Editing a nanobody against a Microviridae nonstructural protein

The target is a nonstructural protein from unclassified Microviridae: MKHVVCAVRDSAMGAYMRPFFVPSTGMAVRSFSDEVNRKGEDNAIASHPEDYEIWHVADFDDVSGAFVSPDVGCVRLARAKDLVKEAL

The starting nanobody, numbered sequentially like the target: QVQLQESGGGLVQPGGSLRLSCAASGSITSNYSVGWYRQAPGKQREPVAISEWLGKLIYAEPVKGRFTISRDNAQNKVYLQMNSLKPEDTAVYYCWLLRVLTGRESWGQGTQVTVSS

Every structure and outcome here is a model's prediction, not an experimental measurement.

1. The Y32F edit changes a CDR1 tyrosine that only grazes target R38. Against the starting design, our baseline, the mutant is predicted to bind about the same. F32 rests against R38 and binder N31 gains a hydrogen bond to target S31, but neither brings a clear benefit. The baseline stays.

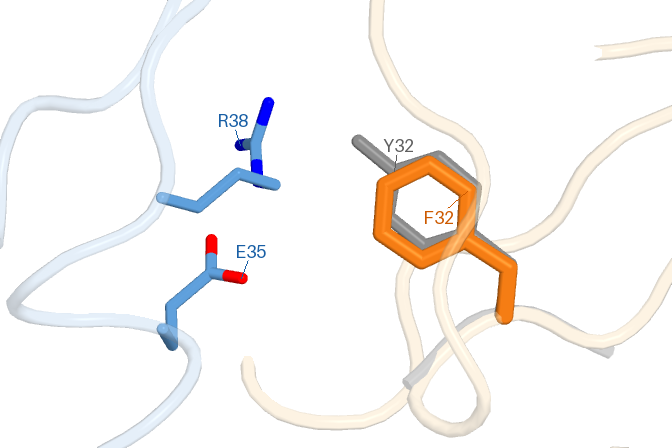
Y32F near target E35 and R38, with the old side chain gray, the new one orange and target residues blue. Throughout, dashed lines are the polar contacts of just the one model drawn; some don't hold up in repeat predictions, and the text doesn't count them.

2. N31R and L98Y replace a CDR1 asparagine hydrogen-bonded to the backbone of target S31 and a CDR3 leucine lying against target R18. The pair sharply reduces predicted affinity and is dropped. The mutant cannot be placed reliably on the target. Either larger side chain might crowd the interface.

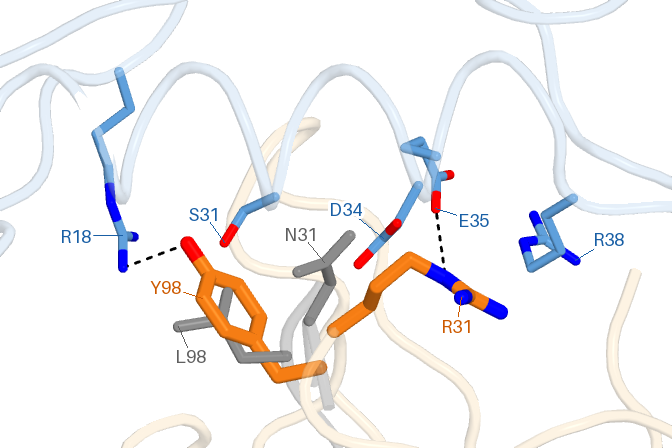
N31R and L98Y with target R18, S31, D34, E35 and R38.

3. W53S removes a CDR2 tryptophan touching target F20, V22 and S31, while G103Q replaces a CDR3 glycine that skims target R18. For this mutant, predicted binding deteriorates severely, so the baseline holds. No dependable complex emerges. Losing the large ring or the glycine's flexibility could each be responsible.

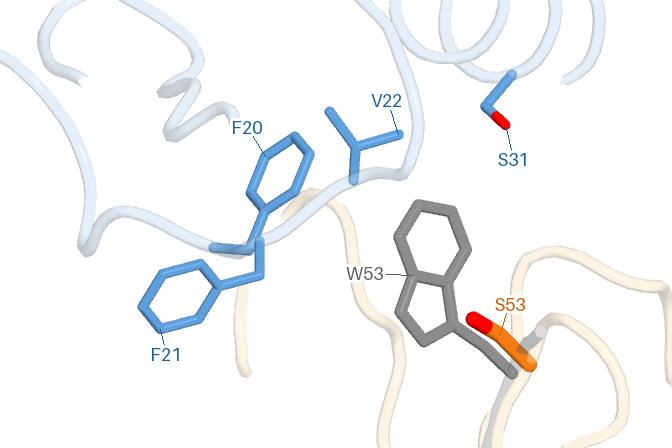
W53S with target F20, F21, V22 and S31.

4. S30P changes a CDR1 serine with no lasting target contact, and L98D changes the leucine against target R18. This mutant is predicted to bind more strongly and becomes the baseline. D98 forms a salt bridge with R18, and binder N31 gains a hydrogen bond to target S31. Charge pairing is a plausible reason, though P30, which makes no stable contact, may help by stiffening its loop.

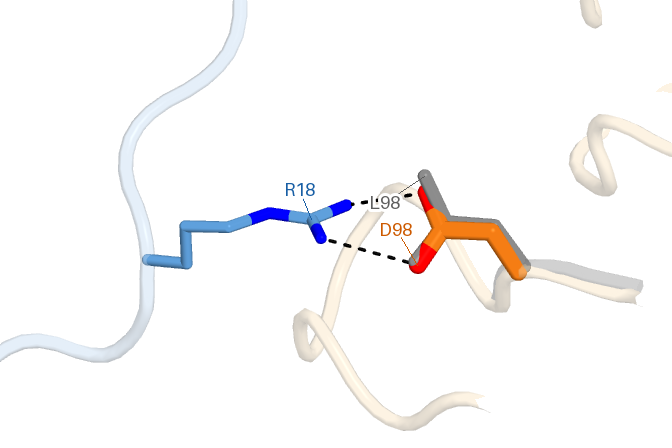
L98D beside target R18.

5. W53E replaces the tryptophan, which now touches target F20 and V22. Following this edit, the target is expected to be bound far worse than by the baseline, which stays. The mutant's position becomes uncertain. A charged glutamate is probably a poor substitute for a broad ring on this hydrophobic patch.

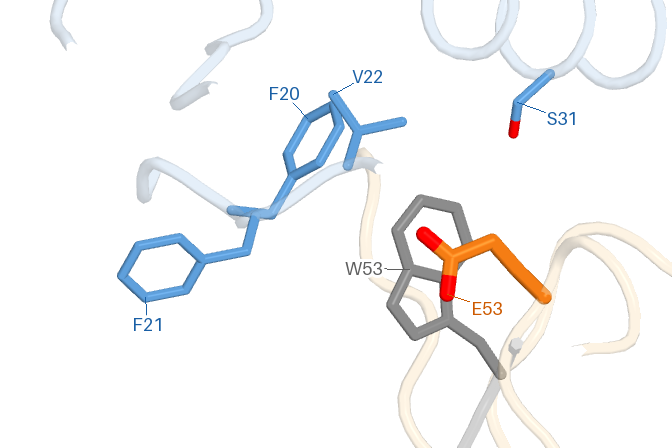
W53E with target F20, F21, V22 and S31.

6. S27A alters a CDR1 serine that makes no consistent target contact. Mutant versus baseline: they are predicted to bind about equally. Alanine makes no lasting contact either, so the hydroxyl seems to matter little. S27 is kept.

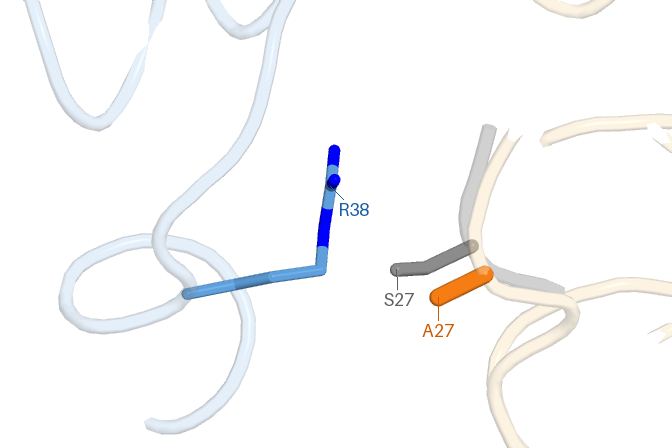
S27A near target R38.

7. D98N neutralizes the aspartate paired with target R18, and L101R replaces a CDR3 leucine touching target F20, S31 and E35. These substitutions greatly reduce predicted affinity and are discarded. No reliable binding arrangement is found. The likely costs, inseparable here, are a lost salt bridge and a charge pushed into a partly hydrophobic site.

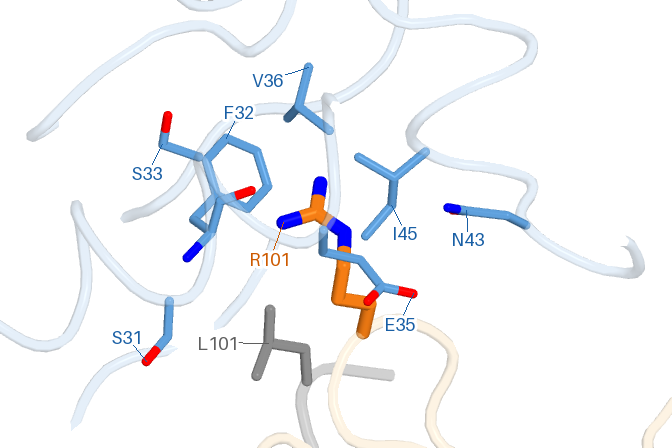
L101R, overlaid on the baseline's pose, with target S31, F32, S33, E35, V36, N43 and I45.

8. D98E lengthens the acid paired with target R18 by one methylene. For this mutant, modelled binding deteriorates steeply, and D98 stays. The salt bridge survives and binder V100 gains a backbone hydrogen bond to R18, while binder Q1 loses one to target D42. These contacts hardly explain so large a drop. Perhaps the longer side chain shifts how the nanobody sits.

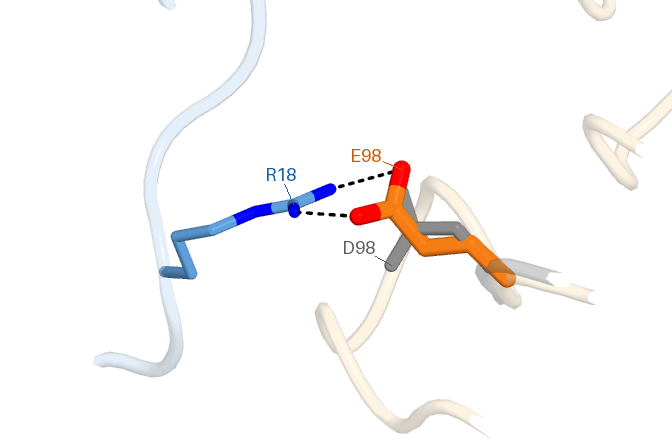
D98E beside target R18.

9. T29N replaces a CDR1 threonine resting against target R38. This mutant is predicted to bind more weakly than the baseline and is set aside. N29 still touches R38 and adds a hydrogen bond to target E35, but binder N31 loses its bond to target S31. The new bond may come at the expense of a more useful one.

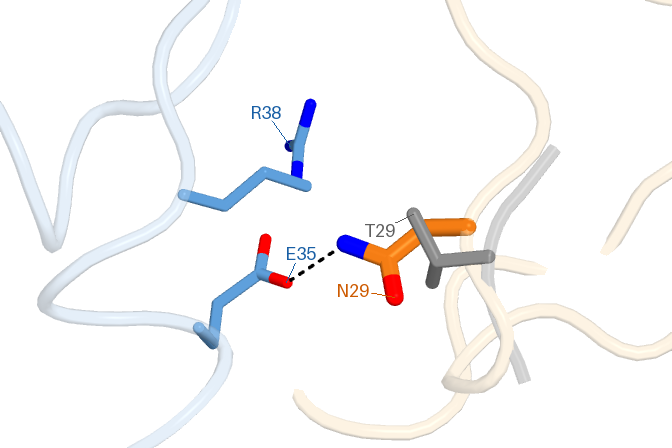
T29N with target E35 and R38.

10. G103I puts a branched side chain on the glycine that lightly brushes target R18. Following this edit, the target is predicted to be bound much worse, so G103 remains. The model finds no convincing placement. As with the glutamine in mutant 3, the loop may lack room for a side chain or need glycine's backbone freedom.

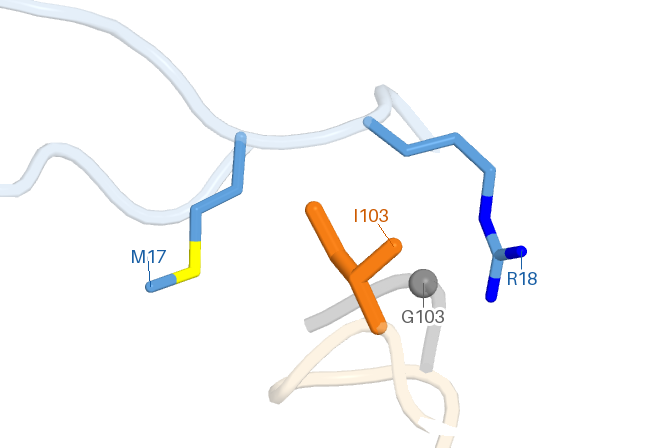
G103I with target M17 and R18.

11. L101A shortens the leucine against target F20, S31 and E35, while R104H replaces a CDR3 arginine in marginal contact with target D42. Compared with the baseline, this mutant is predicted to bind far more weakly and is not kept. Its pose is unresolved. Alanine could leave a cavity, but the loss of arginine's charge may also count.

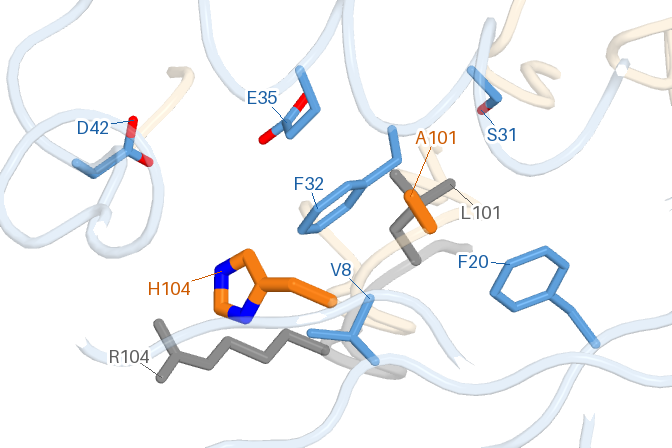
L101A and R104H with target V8, F20, S31, F32, E35 and D42.

12. Y32V replaces the tyrosine, now hydrogen-bonded to target R38. R99K replaces a CDR3 arginine that lies near the like-charged R38 and holds target D42 by a salt bridge and a hydrogen bond to its backbone. The pair enhances predicted affinity, giving a new baseline. K99 keeps both bonds, and V32 makes no lasting contact. Binder P30 now meets R38, W53 touches target S31, and N31 trades a hydrogen bond to S31 for one to target E35. The smaller valine may let CDR1 settle differently, though this mutant alone cannot assign credit.

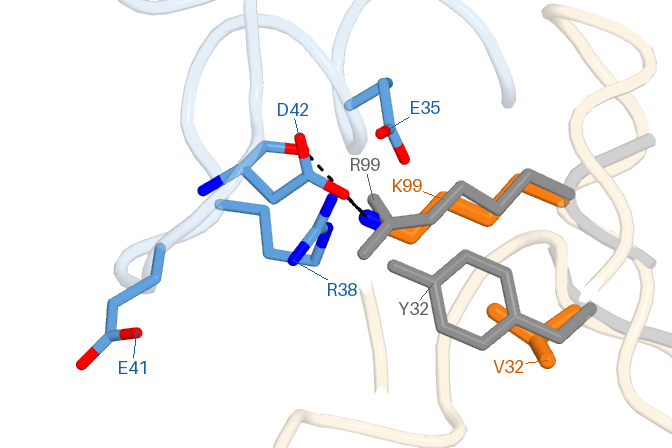
R99K and Y32V with target E35, R38, E41 and D42.

13. T29D changes the threonine, which now only grazes target R38. Predicted binding remains essentially unchanged, and T29 is retained. D29 is just as peripheral and forms no salt bridge, which suggests that an opposite charge needs close contact to help.

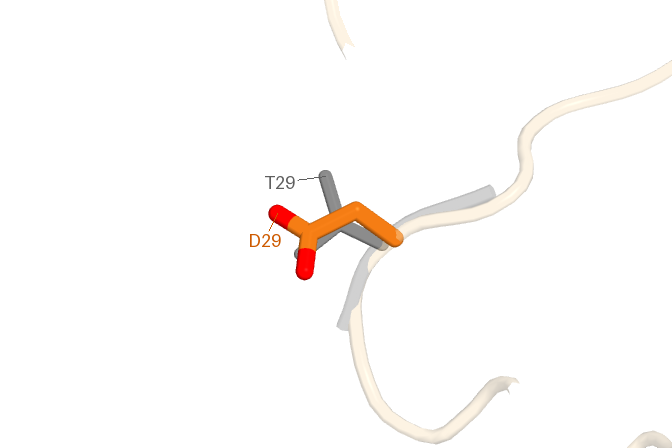
T29D, with no target residue close enough to be drawn.

14. V100I enlarges a CDR3 valine against target F20, and G103E replaces the glycine skimming target R18. This mutant is predicted to bind much more weakly, so the baseline stands. I100 keeps F20, both new residues hydrogen-bond with R18, and binder T102 reaches target I45, while K99 loses its hydrogen bond to the backbone of target D42. The added contacts do not explain the decline. Replacing G103 is again a suspect, but V100I cannot be cleared.

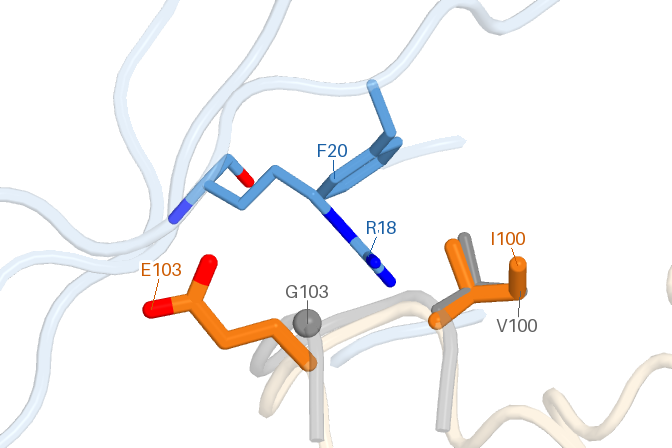
V100I and G103E with target R18 and F20.

15. P30R replaces the proline against target R38, and K99T replaces the lysine paired with target D42. Following these edits, the target is expected to be bound worse, and neither is kept. Binder R30 forms a salt bridge with target D34 but approaches the target's own positive R30, while T99 merely brushes target R18. The binder also loses N31's bond to target E35, W53's contact with target S31 and R104's salt bridge to D42. Repulsion and the lost links probably outweigh the new pairing.

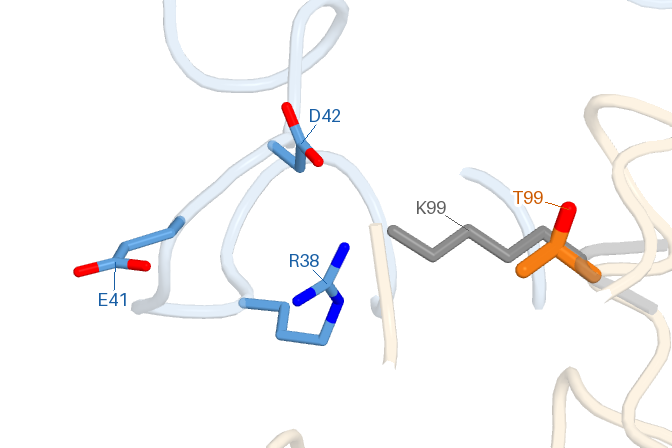
K99T with target R38, E41 and D42.

16. K99R restores arginine in place of the lysine bonded to target D42. Against the baseline, this mutant is predicted to bind more tightly, and it is adopted. R99 stays near target R38 and loses the bonds to D42, while binder L101 gains contact with target S31. The contacts offer little explanation. However, this mutant differs from mutant 4 only by Y32V, so valine, rather than lysine, appears responsible for the gain in mutant 12.

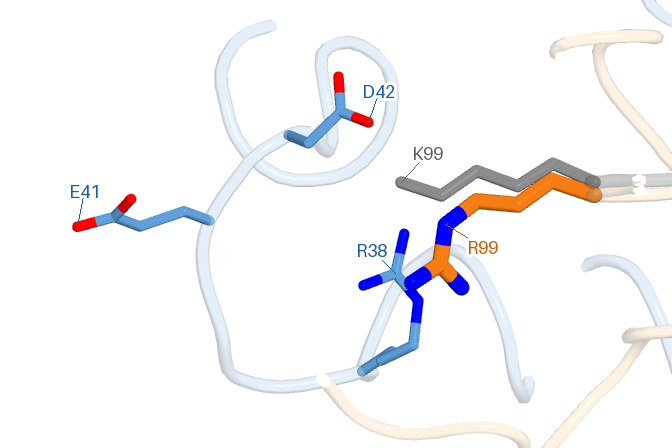
K99R with target R38, E41 and D42.

The best design overall is mutant 16, which carries S30P, Y32V and L98D. It has a confidently modelled interface and is predicted to bind far better than the start.

Its sequence is: QVQLQESGGGLVQPGGSLRLSCAASGSITPNVSVGWYRQAPGKQREPVAISEWLGKLIYAEPVKGRFTISRDNAQNKVYLQMNSLKPEDTAVYYCWLDRVLTGRESWGQGTQVTVSS

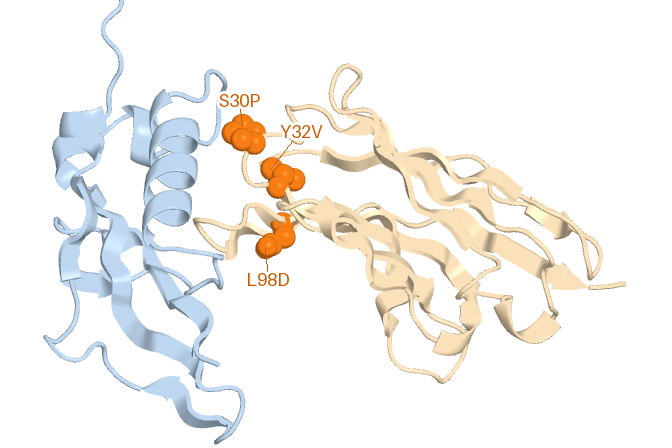
The final complex, with the target pale blue, the binder pale orange and side chains that differ from the start as orange spheres.

Against this target, the predictions favor hydrophobic side chains around target F20. Binder W53 covers target F20, V22 and S31, V100 touches F20, and L101 fits among target V8, F20, S31, F32 and E35. Alongside them, binder L54 meets target P23 and T102 meets target M17, though neither was varied.

Around that core, the predictions favor a short acid at binder position 98 for target R18, and arginines at 99 and 104, the latter pairing with target D42. In CDR1, they favor P30 against target D34 and R38, N31 hydrogen-bonding to target S31 and E35, and valine over tyrosine at 32.

They disfavor an acid in place of W53, glutamate at 98, asparagine at 29 and every tested replacement of G103. Shrinking or charging L101 also looks risky, although both were tried only alongside other edits. Extra hydrogen bonds and salt bridges do not by themselves promise better predicted binding.